# Designing a minibinder against late blight resistance protein-like protein R1A-3

The target is late blight resistance protein-like protein R1A-3 from Forsythieae, possibly a single domain of it.

Target sequence: MSPNTALVSLFIFDSVLDDLMHLINNNSDRIVDVNDQIVMLHEELMLLGSSVTDIAVQQEAGHEDILIRAVDIAYEVEYVINSFPPVWYLTLRLPQLIEKIQLIRMSILEIKNKIYVAGVPRTFKISR

Its site is mostly helical, running from Asn4 across a nonpolar patch (Leu7, Val8, Phe11, Ile12) to Ser15, Asp18, Asp19 and His22. A second stretch, from Tyr75 to loop residue Phe84, lies alongside. The 76-residue binder meets it with two helices.

Starting binder: MTEAERETDELARQFVDFFYRKYARQRRNGGSDDAMRRILRQYRRAARLVAATSGISYEDALALMDRFFGELERAA

Backbone model:
Amino acid sequence: MSPNTALVSLFIFDSVLDDLMHLINNNSDRIVDVNDQIVMLHEELMLLGSSVTDIAVQQEAGHEDILIRAVDIAYEVEYVINSFPPVWYLTLRLPQLIEKIQLIRMSILEIKNKIYVAGVPRTFKISR
Amino acid sequence: MTEAERETDELARQFVDFFYRKYARQRRNGGSDDAMRRILRQYRRAARLVAATSGISYEDALALMDRFFGELERAA
């Protein structure tokens, strides 16, 4: 991934997080039935953005696929929240988006564990 | 065209692709003036980043992005 692509990716994360916060603060009546899921999505995307930043700083081989997946999910979130969807569509899509983000974050954790424990057996994949 | 200019164009096009799609959805769905102002603020932040990254003025970065944006509008 080029430095410019990483820059665009991080900017897109910030833009989507801003859109989510605006949605929470200015549309609470419309989204009342999914408000908790929107808040959770915001929190999960924040954590993903932090993890992506950490990996981009390391600049090691093997993380490019994860960065592409993270950017793709950010674009997907932006589309879902900014396409004025009916609430029933949000009840379907929000759990899927949250799960996707959580899976990517777990993949990032696995990569960090492999890199961090140089010289230690690679028997650990998921703690608990 | 130089390598630096090509890289600047590519960066600007990536931002414009993102913002044009965002803008078009809001226009189609009757997005509020507030939503459109927020998109414009984010777009201008992207132009400042293009300027800083590419070593060009904000005005030149914005003009470049506006040109690519107009290309997408005409193609729509």

All structures and binding effects here are computed, so experiments might show something different. Each trial is compared with the working design, the best so far. Mutations and bare position numbers refer to the binder; named residues are the target's unless marked as the binder's.

## Trial 1

What does p.Gln14Met do to a first-helix position resting on Val8?

Prediction: It ranks better and becomes the working design. Methionine touches Asn4 and Thr5 as well as Val8, and binder Glu10 gains a hydrogen bond to Asn4. A flexible nonpolar chain probably covers this edge more fully.

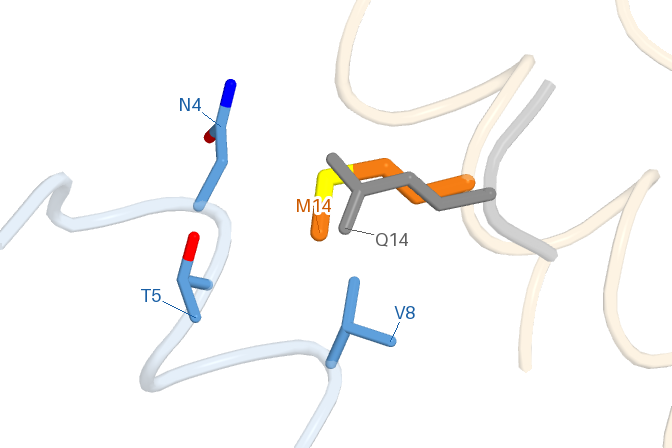
p.Gln14Met near Asn4, Thr5 and Val8, with the old side chain gray, the new orange and target residues blue. These views use one predicted model apiece and draw its polar contacts as dashes; only those that persist from model to model count as bonds in the text.

## Trial 2

How does p.Asn29Asp/p.Arg38Lys/p.Gln42Lys fare, where asparagine touches Phe84, arginine meets Asp19 and His22, and glutamine hydrogen-bonds to Ser15 and Asp19?

Prediction: The variant ranks far worse. Binder Lys42 gains salt bridges to Asp18 and Asp19, but position 38 loses His22 and position 29 disengages. These losses may outweigh the new charge pairs.

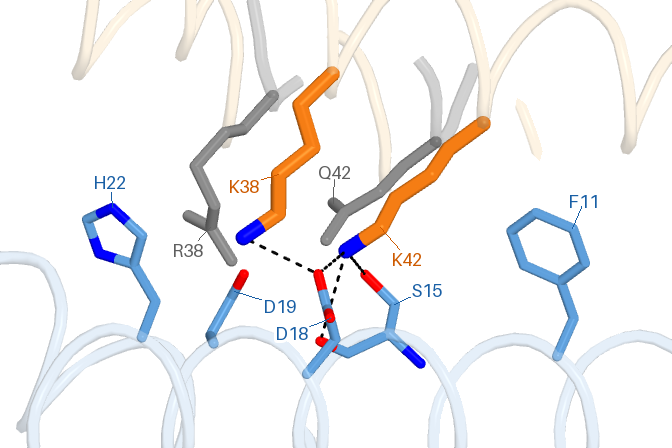
p.Arg38Lys/p.Gln42Lys near Ser15, Asp18, Asp19 and His22.

## Trial 3

What follows p.Lys22Met/p.Asp34Phe/p.Arg38Lys, where the original lysine and arginine pair with Asp19 and aspartate hydrogen-bonds to His22?

Prediction: It ranks far worse, with no reliable placement on the target. Two nonpolar replacements may suit this polar region poorly.

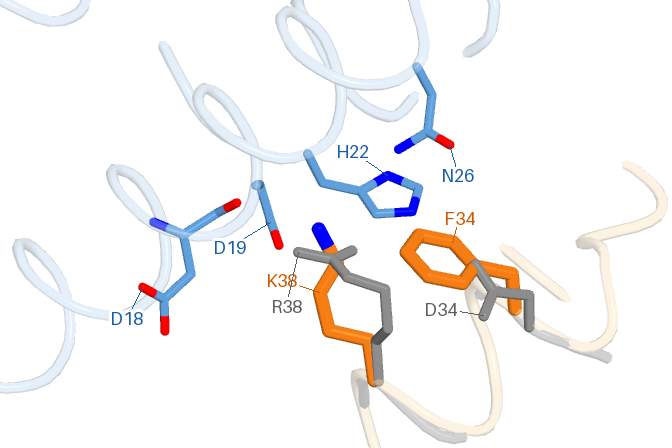
p.Asp34Phe/p.Arg38Lys laid onto the working design's pose, near Asp19 and His22.

## Trial 4

What about p.Glu10Leu/p.Gln26His/p.Arg38Tyr, replacing partners of Asn4, Phe84, and both Asp19 and His22, respectively?

Prediction: This ranks far worse, and its docking is uncertain. Losing arginine's charge is one possible cause among the three changes.

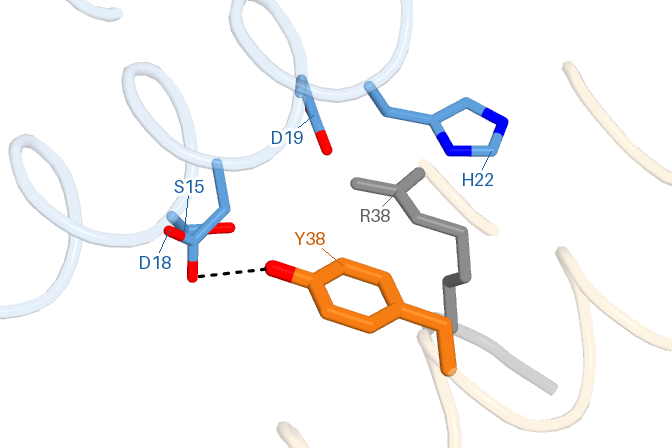
p.Arg38Tyr beside Asp18, Asp19 and His22.

## Trial 5

How does p.Glu7Ser/p.Leu11Gln/p.Met14Lys affect first-helix residues that together cover Asn4, Thr5, Leu7 and Val8?

Prediction: It ranks about the same and is not kept. Serine still hydrogen-bonds to Asn4, while glutamine and lysine touch only Val8. The thinner packing does not explain the level result.

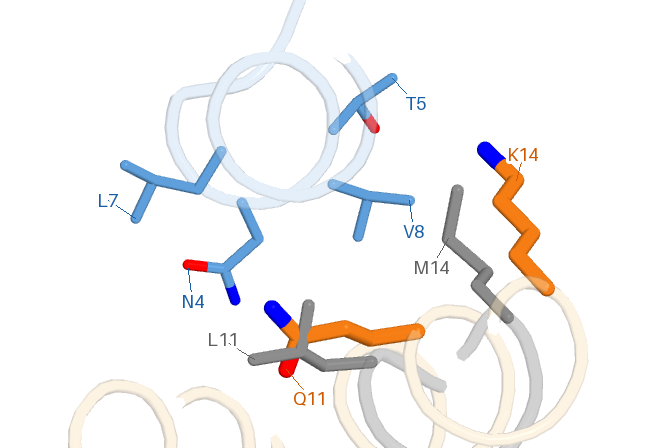
p.Leu11Gln/p.Met14Lys near Asn4, Thr5, Leu7 and Val8.

## Trial 6

Binder Leu11 touches Asn4 and Leu7, binder Phe18 lies among Ile12, Ser15, Tyr75 and Glu78, and binder Gln42 bonds to Ser15 and Asp19. What does p.Leu11Ile/p.Phe18Tyr/p.Gln42Lys do?

Prediction: The trio ranks better and is carried forward. Isoleucine adds Val8, tyrosine keeps the ring contacts while hydrogen-bonding to Ser15 and Glu78, and lysine pairs with Asp18 and Asp19. Each could contribute. The same lysine appears in trial 2, suggesting that its companions account for that setback.

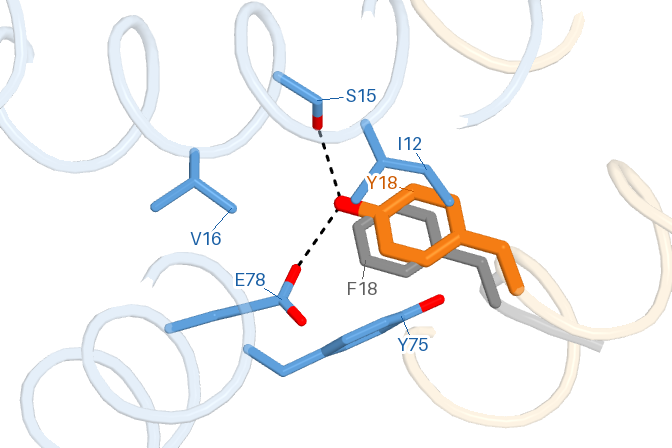
p.Phe18Tyr among Ile12, Ser15, Tyr75 and Glu78.

## Trial 7

What comes of p.Glu7Asp/p.Phe15Met/p.Arg25Val, where glutamate grazes Asn4, phenylalanine covers Val8 and Phe11, and arginine pairs with Glu78?

Prediction: The ranking is essentially unchanged, so the working design stays. Methionine keeps both nonpolar contacts, and valine trades the salt bridge for packing against Tyr79 and Asn82, perhaps an even exchange.

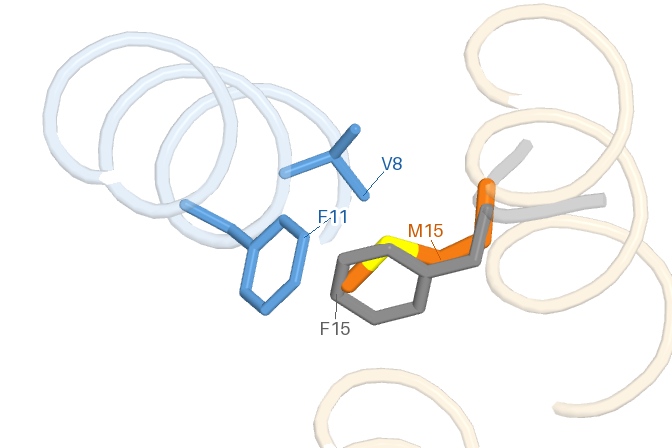
p.Phe15Met beside Val8 and Phe11.

## Trial 8

How does p.Glu10Gln/p.Tyr18Ser/p.Arg21Met fare, altering Asn4's bonding partner, the ring bridging Ser15 and Glu78, and an arginine brushing Tyr75?

Prediction: It ranks far worse, without a dependable binding geometry. Serine retains a hydroxyl but probably lacks the reach and bulk to replace tyrosine.

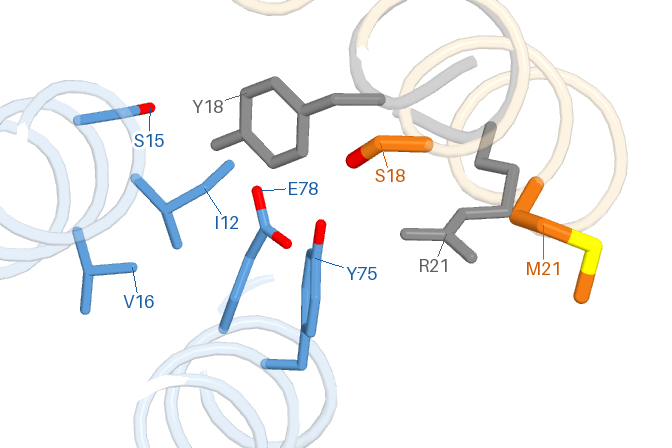
p.Tyr18Ser/p.Arg21Met near Ile12, Ser15, Tyr75 and Glu78.

## Trial 9

What happens with p.Tyr18Thr/p.Arg21Phe/p.Arg25Glu, where positions 18 and 25 engage Glu78 and position 21 skims Tyr75?

Prediction: The design ranks far worse and cannot be placed reliably. Removing the tyrosine ring and putting an acid near Glu78 could both hurt.

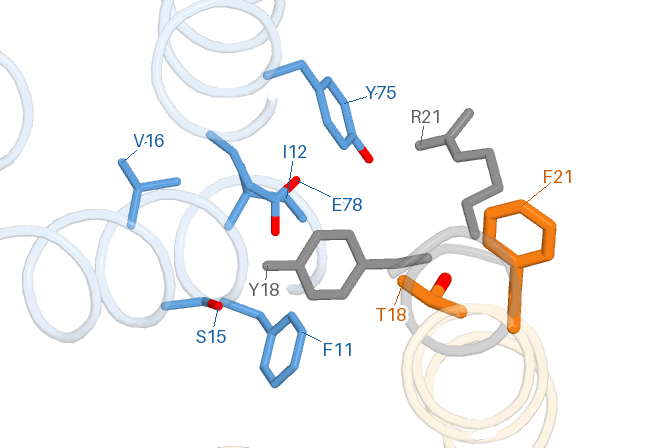
p.Tyr18Thr/p.Arg21Phe near Ile12, Tyr75 and Glu78.

## Trial 10

What about p.Tyr18Ile/p.Lys42Gln/p.Arg45Trp, where tyrosine bonds to Ser15 and Glu78, lysine pairs with Asp18 and Asp19, and arginine rests on Phe11?

Prediction: It ranks far worse, and no convincing complex emerges. The loss of tyrosine's hydrogen bonds and lysine's charge may be responsible.

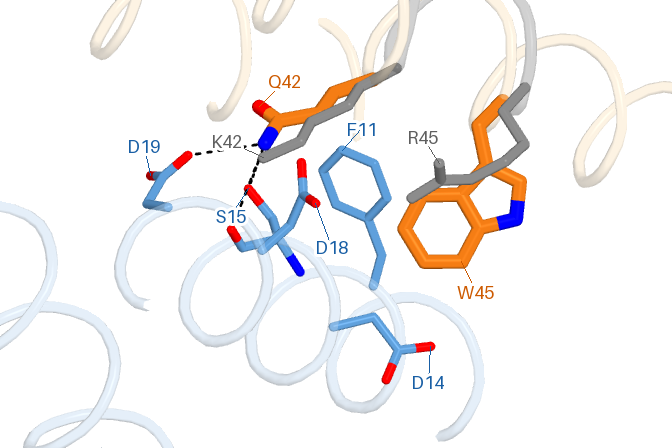
p.Lys42Gln/p.Arg45Trp near Phe11, Asp18 and Asp19.

## Trial 11

What does p.Asn29Phe do where asparagine touches Phe84 and hydrogen-bonds to the Asn82 backbone?

Prediction: It ranks about level and is set aside. The ring lies against Ser83 and Phe84, plausibly offsetting the lost hydrogen bond.

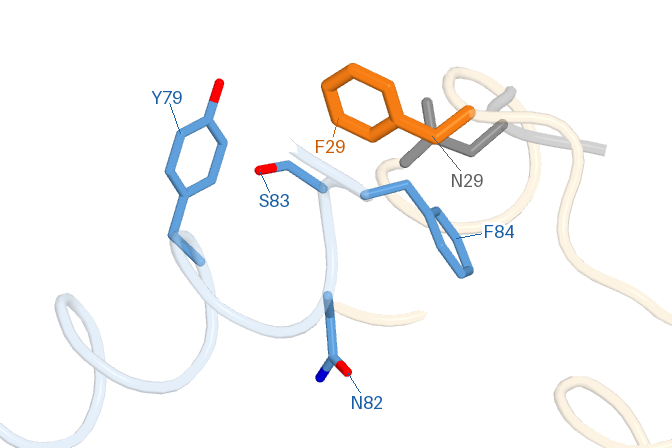
p.Asn29Phe beside Asn82, Ser83 and Phe84.

## Trial 12

How does p.Tyr18Val fare, replacing the ring among Ile12, Ser15, Tyr75 and Glu78?

Prediction: This single mutation ranks far worse. Valine reaches only Ile12, apparently too short to span the two target helices.

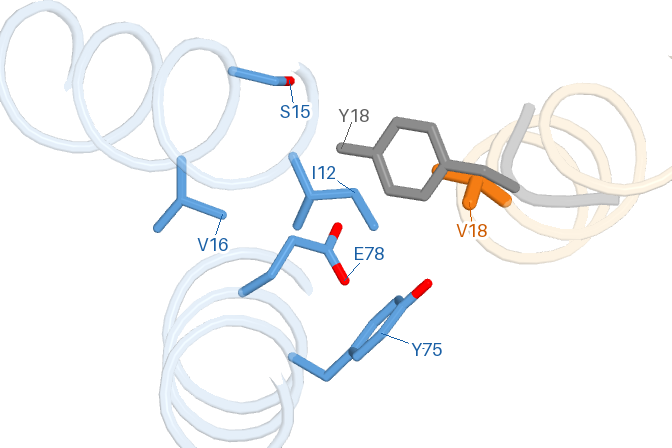
p.Tyr18Val with Ile12, Ser15, Tyr75 and Glu78.

## Trial 13

What follows p.Tyr18Phe/p.Arg21Phe/p.Arg38Glu, where tyrosine bonds to Ser15 and Glu78, position 21 grazes Tyr75, and position 38 pairs with Asp18 and Asp19?

Prediction: The combination ranks far worse. Binder Phe18 keeps the packing without the hydrogen bonds, position 21 makes no lasting contact, and glutamate sits near Asp18. Repulsion between the acids likely contributes.

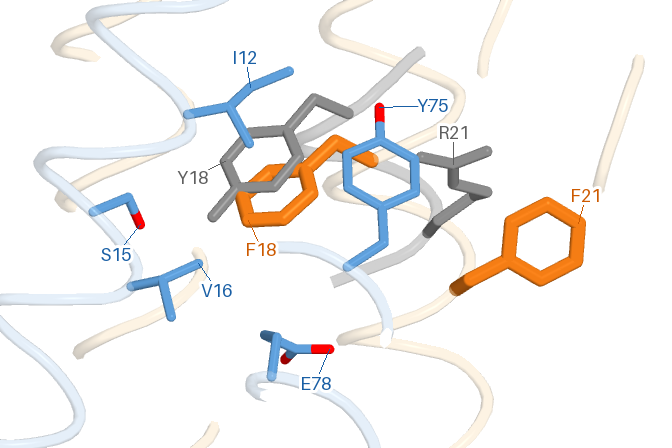
p.Tyr18Phe/p.Arg21Phe near Ser15, Tyr75 and Glu78.

## Trial 14

What comes of p.Phe19Leu/p.Arg21Gly/p.Asn29Leu, where phenylalanine touches Phe11, arginine brushes Tyr75, and asparagine meets Asn82 and Phe84?

Prediction: It ranks better, and all three mutations join the working design. Binder Leu19 keeps Phe11, binder Leu29 rests on Ser83, and glycine has no stable partner. Binder Tyr18 and binder Leu49 also gain contact with Phe11, so fuller burial of that ring may explain the improvement.

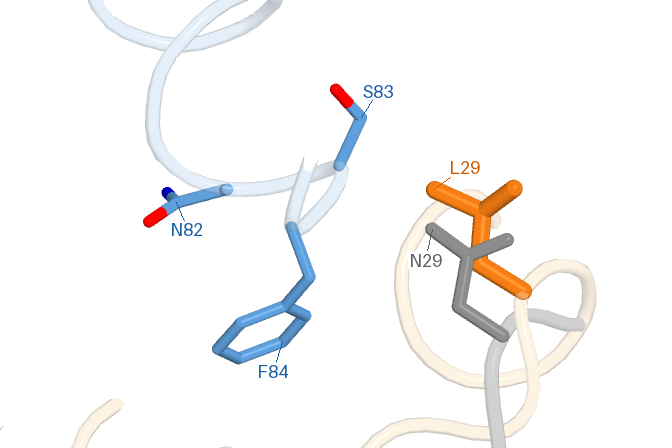
p.Asn29Leu beside Asn82, Ser83 and Phe84.

## Trial 15

How does p.Glu10Gly/p.Phe15Trp/p.Arg38Tyr fare, where glutamate bonds to Asn4, phenylalanine covers Val8 and Phe11, and arginine engages Asp18, Asp19 and His22?

Prediction: It ranks far worse, its position on the target unresolved. As in trial 4, tyrosine removes a charge facing the acids; tryptophan might also crowd the nonpolar patch.

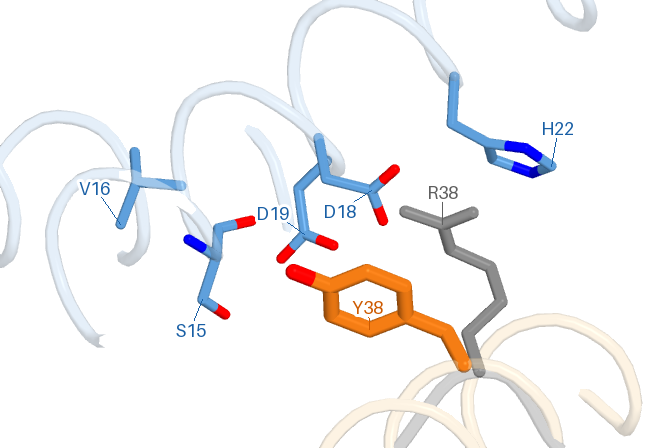
p.Arg38Tyr laid onto the working design's pose, near Asp18, Asp19 and His22.

## Trial 16

What does p.Tyr18Arg do where tyrosine now contacts Phe11, Ile12, Ser15, Tyr75 and Glu78?

Prediction: Arginine ranks far worse. It touches only Tyr75 and forms no salt bridge with Glu78, suggesting that length and charge cannot replace the ring's shape.

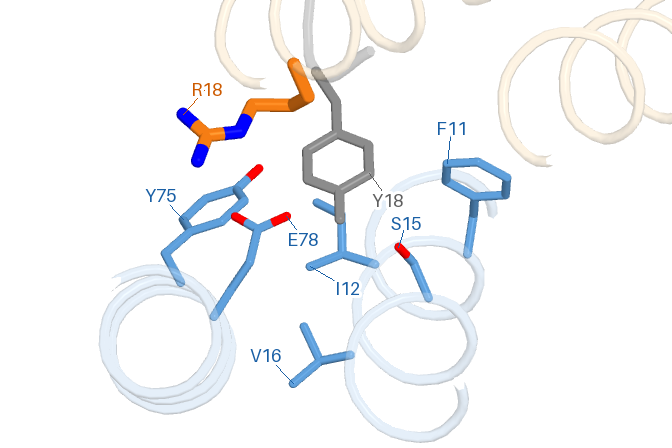
p.Tyr18Arg with Phe11, Ile12, Tyr75 and Glu78.

## Trial 17

How does p.Tyr18Leu fare in place of that same ring and its bonds to Ser15 and Glu78?

Prediction: It ranks worse. Leucine holds Phe11, Ile12 and Tyr75 but loses both polar partners. The retained packing may be why it costs less than valine or arginine.

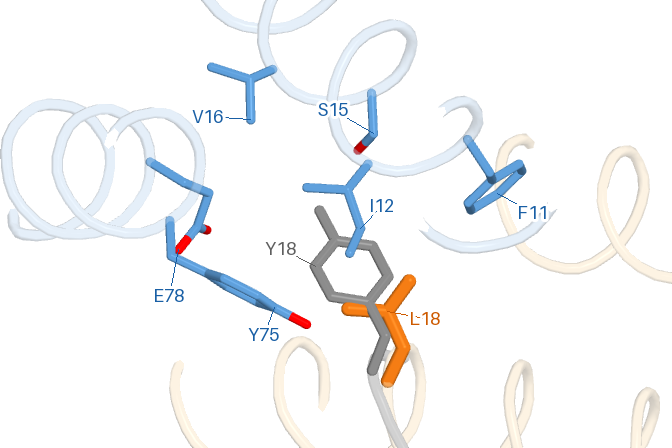
p.Tyr18Leu with Phe11, Ile12, Ser15, Tyr75 and Glu78.

## Trial 18

What about p.Glu7Phe/p.Phe15Gln/p.Tyr18Met, where glutamate skims Asn4, phenylalanine covers Val8 and Phe11, and tyrosine bridges Ser15 and Glu78?

Prediction: The variant ranks far worse and yields no trustworthy arrangement. Removing both central rings probably undermines the interface's nonpolar core.

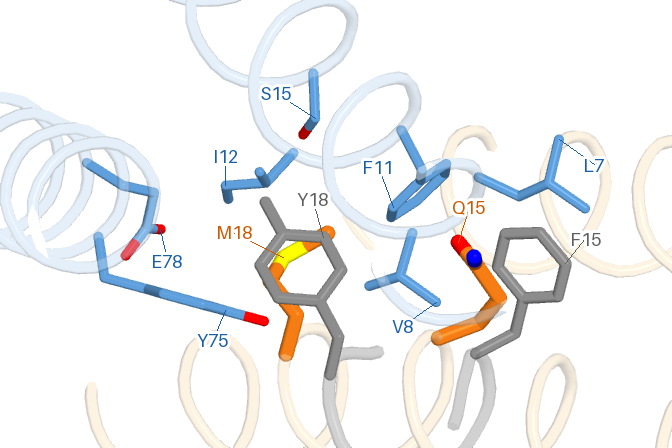
p.Phe15Gln/p.Tyr18Met near Val8, Phe11, Ser15 and Glu78.

## Trial 19

What follows p.Ile11Leu/p.Leu29Asn/p.Lys42Arg, where isoleucine touches Asn4, Leu7 and Val8, leucine meets Ser83, and lysine pairs with Asp18 and Asp19?

Prediction: It ranks much the same and is not adopted. Position 11 loses Val8, asparagine bonds to the Asn82 backbone, and arginine pairs with Asp14 and Asp18. Either positive side chain seems able to find acidic partners here.

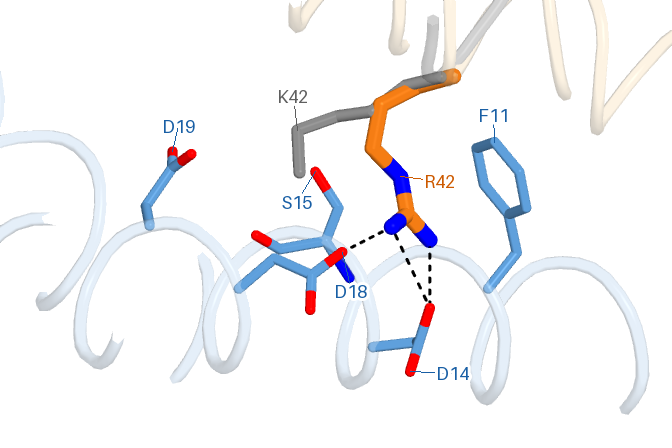
p.Lys42Arg near Asp14, Ser15, Asp18 and Asp19.

## What does this target want from a binder?

The best design comes from trial 14 and ranks far better than the start, with a confidently predicted interface. It carries p.Leu11Ile/p.Gln14Met/p.Phe18Tyr/p.Phe19Leu/p.Arg21Gly/p.Asn29Leu/p.Gln42Lys.

Final binder: MTEAERETDEIARMFVDYLYGKYARQRRLGGSDDAMRRILRKYRRAARLVAATSGISYEDALALMDRFFGELERAA

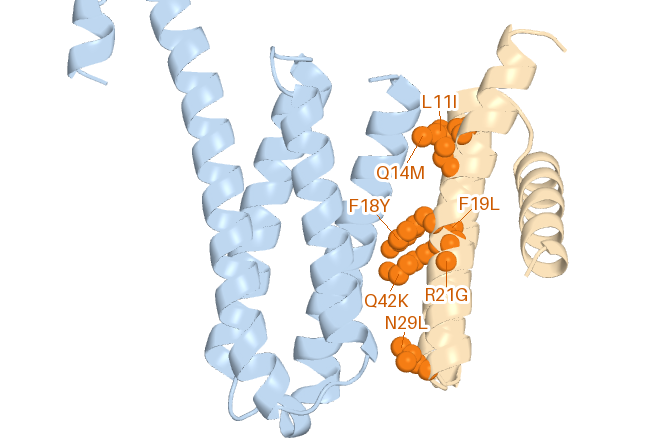
The final complex, target pale blue and binder pale orange, with side chains that differ from the start as orange spheres.

The predictions most clearly favor tyrosine at binder position 18, packing across two target helices and hydrogen-bonding to Ser15 and Glu78. They also favor nonpolar side chains at 11, 14, 15, 19 and 49 over the patch around Val8 and Phe11, although 11 and 14 tolerate polar replacements. On the binder's second helix, they favor arginine at 38 and lysine or arginine at 42, facing the target's aspartates. Position 29 is more forgiving, accepting leucine, asparagine or phenylalanine.

They disfavor small, aliphatic or charged replacements at 18. Less certainly, because the mutations come in groups, they disfavor replacing arginine at 38, placing acids opposite the target's acids, and removing the polar partners of Asp19 and His22.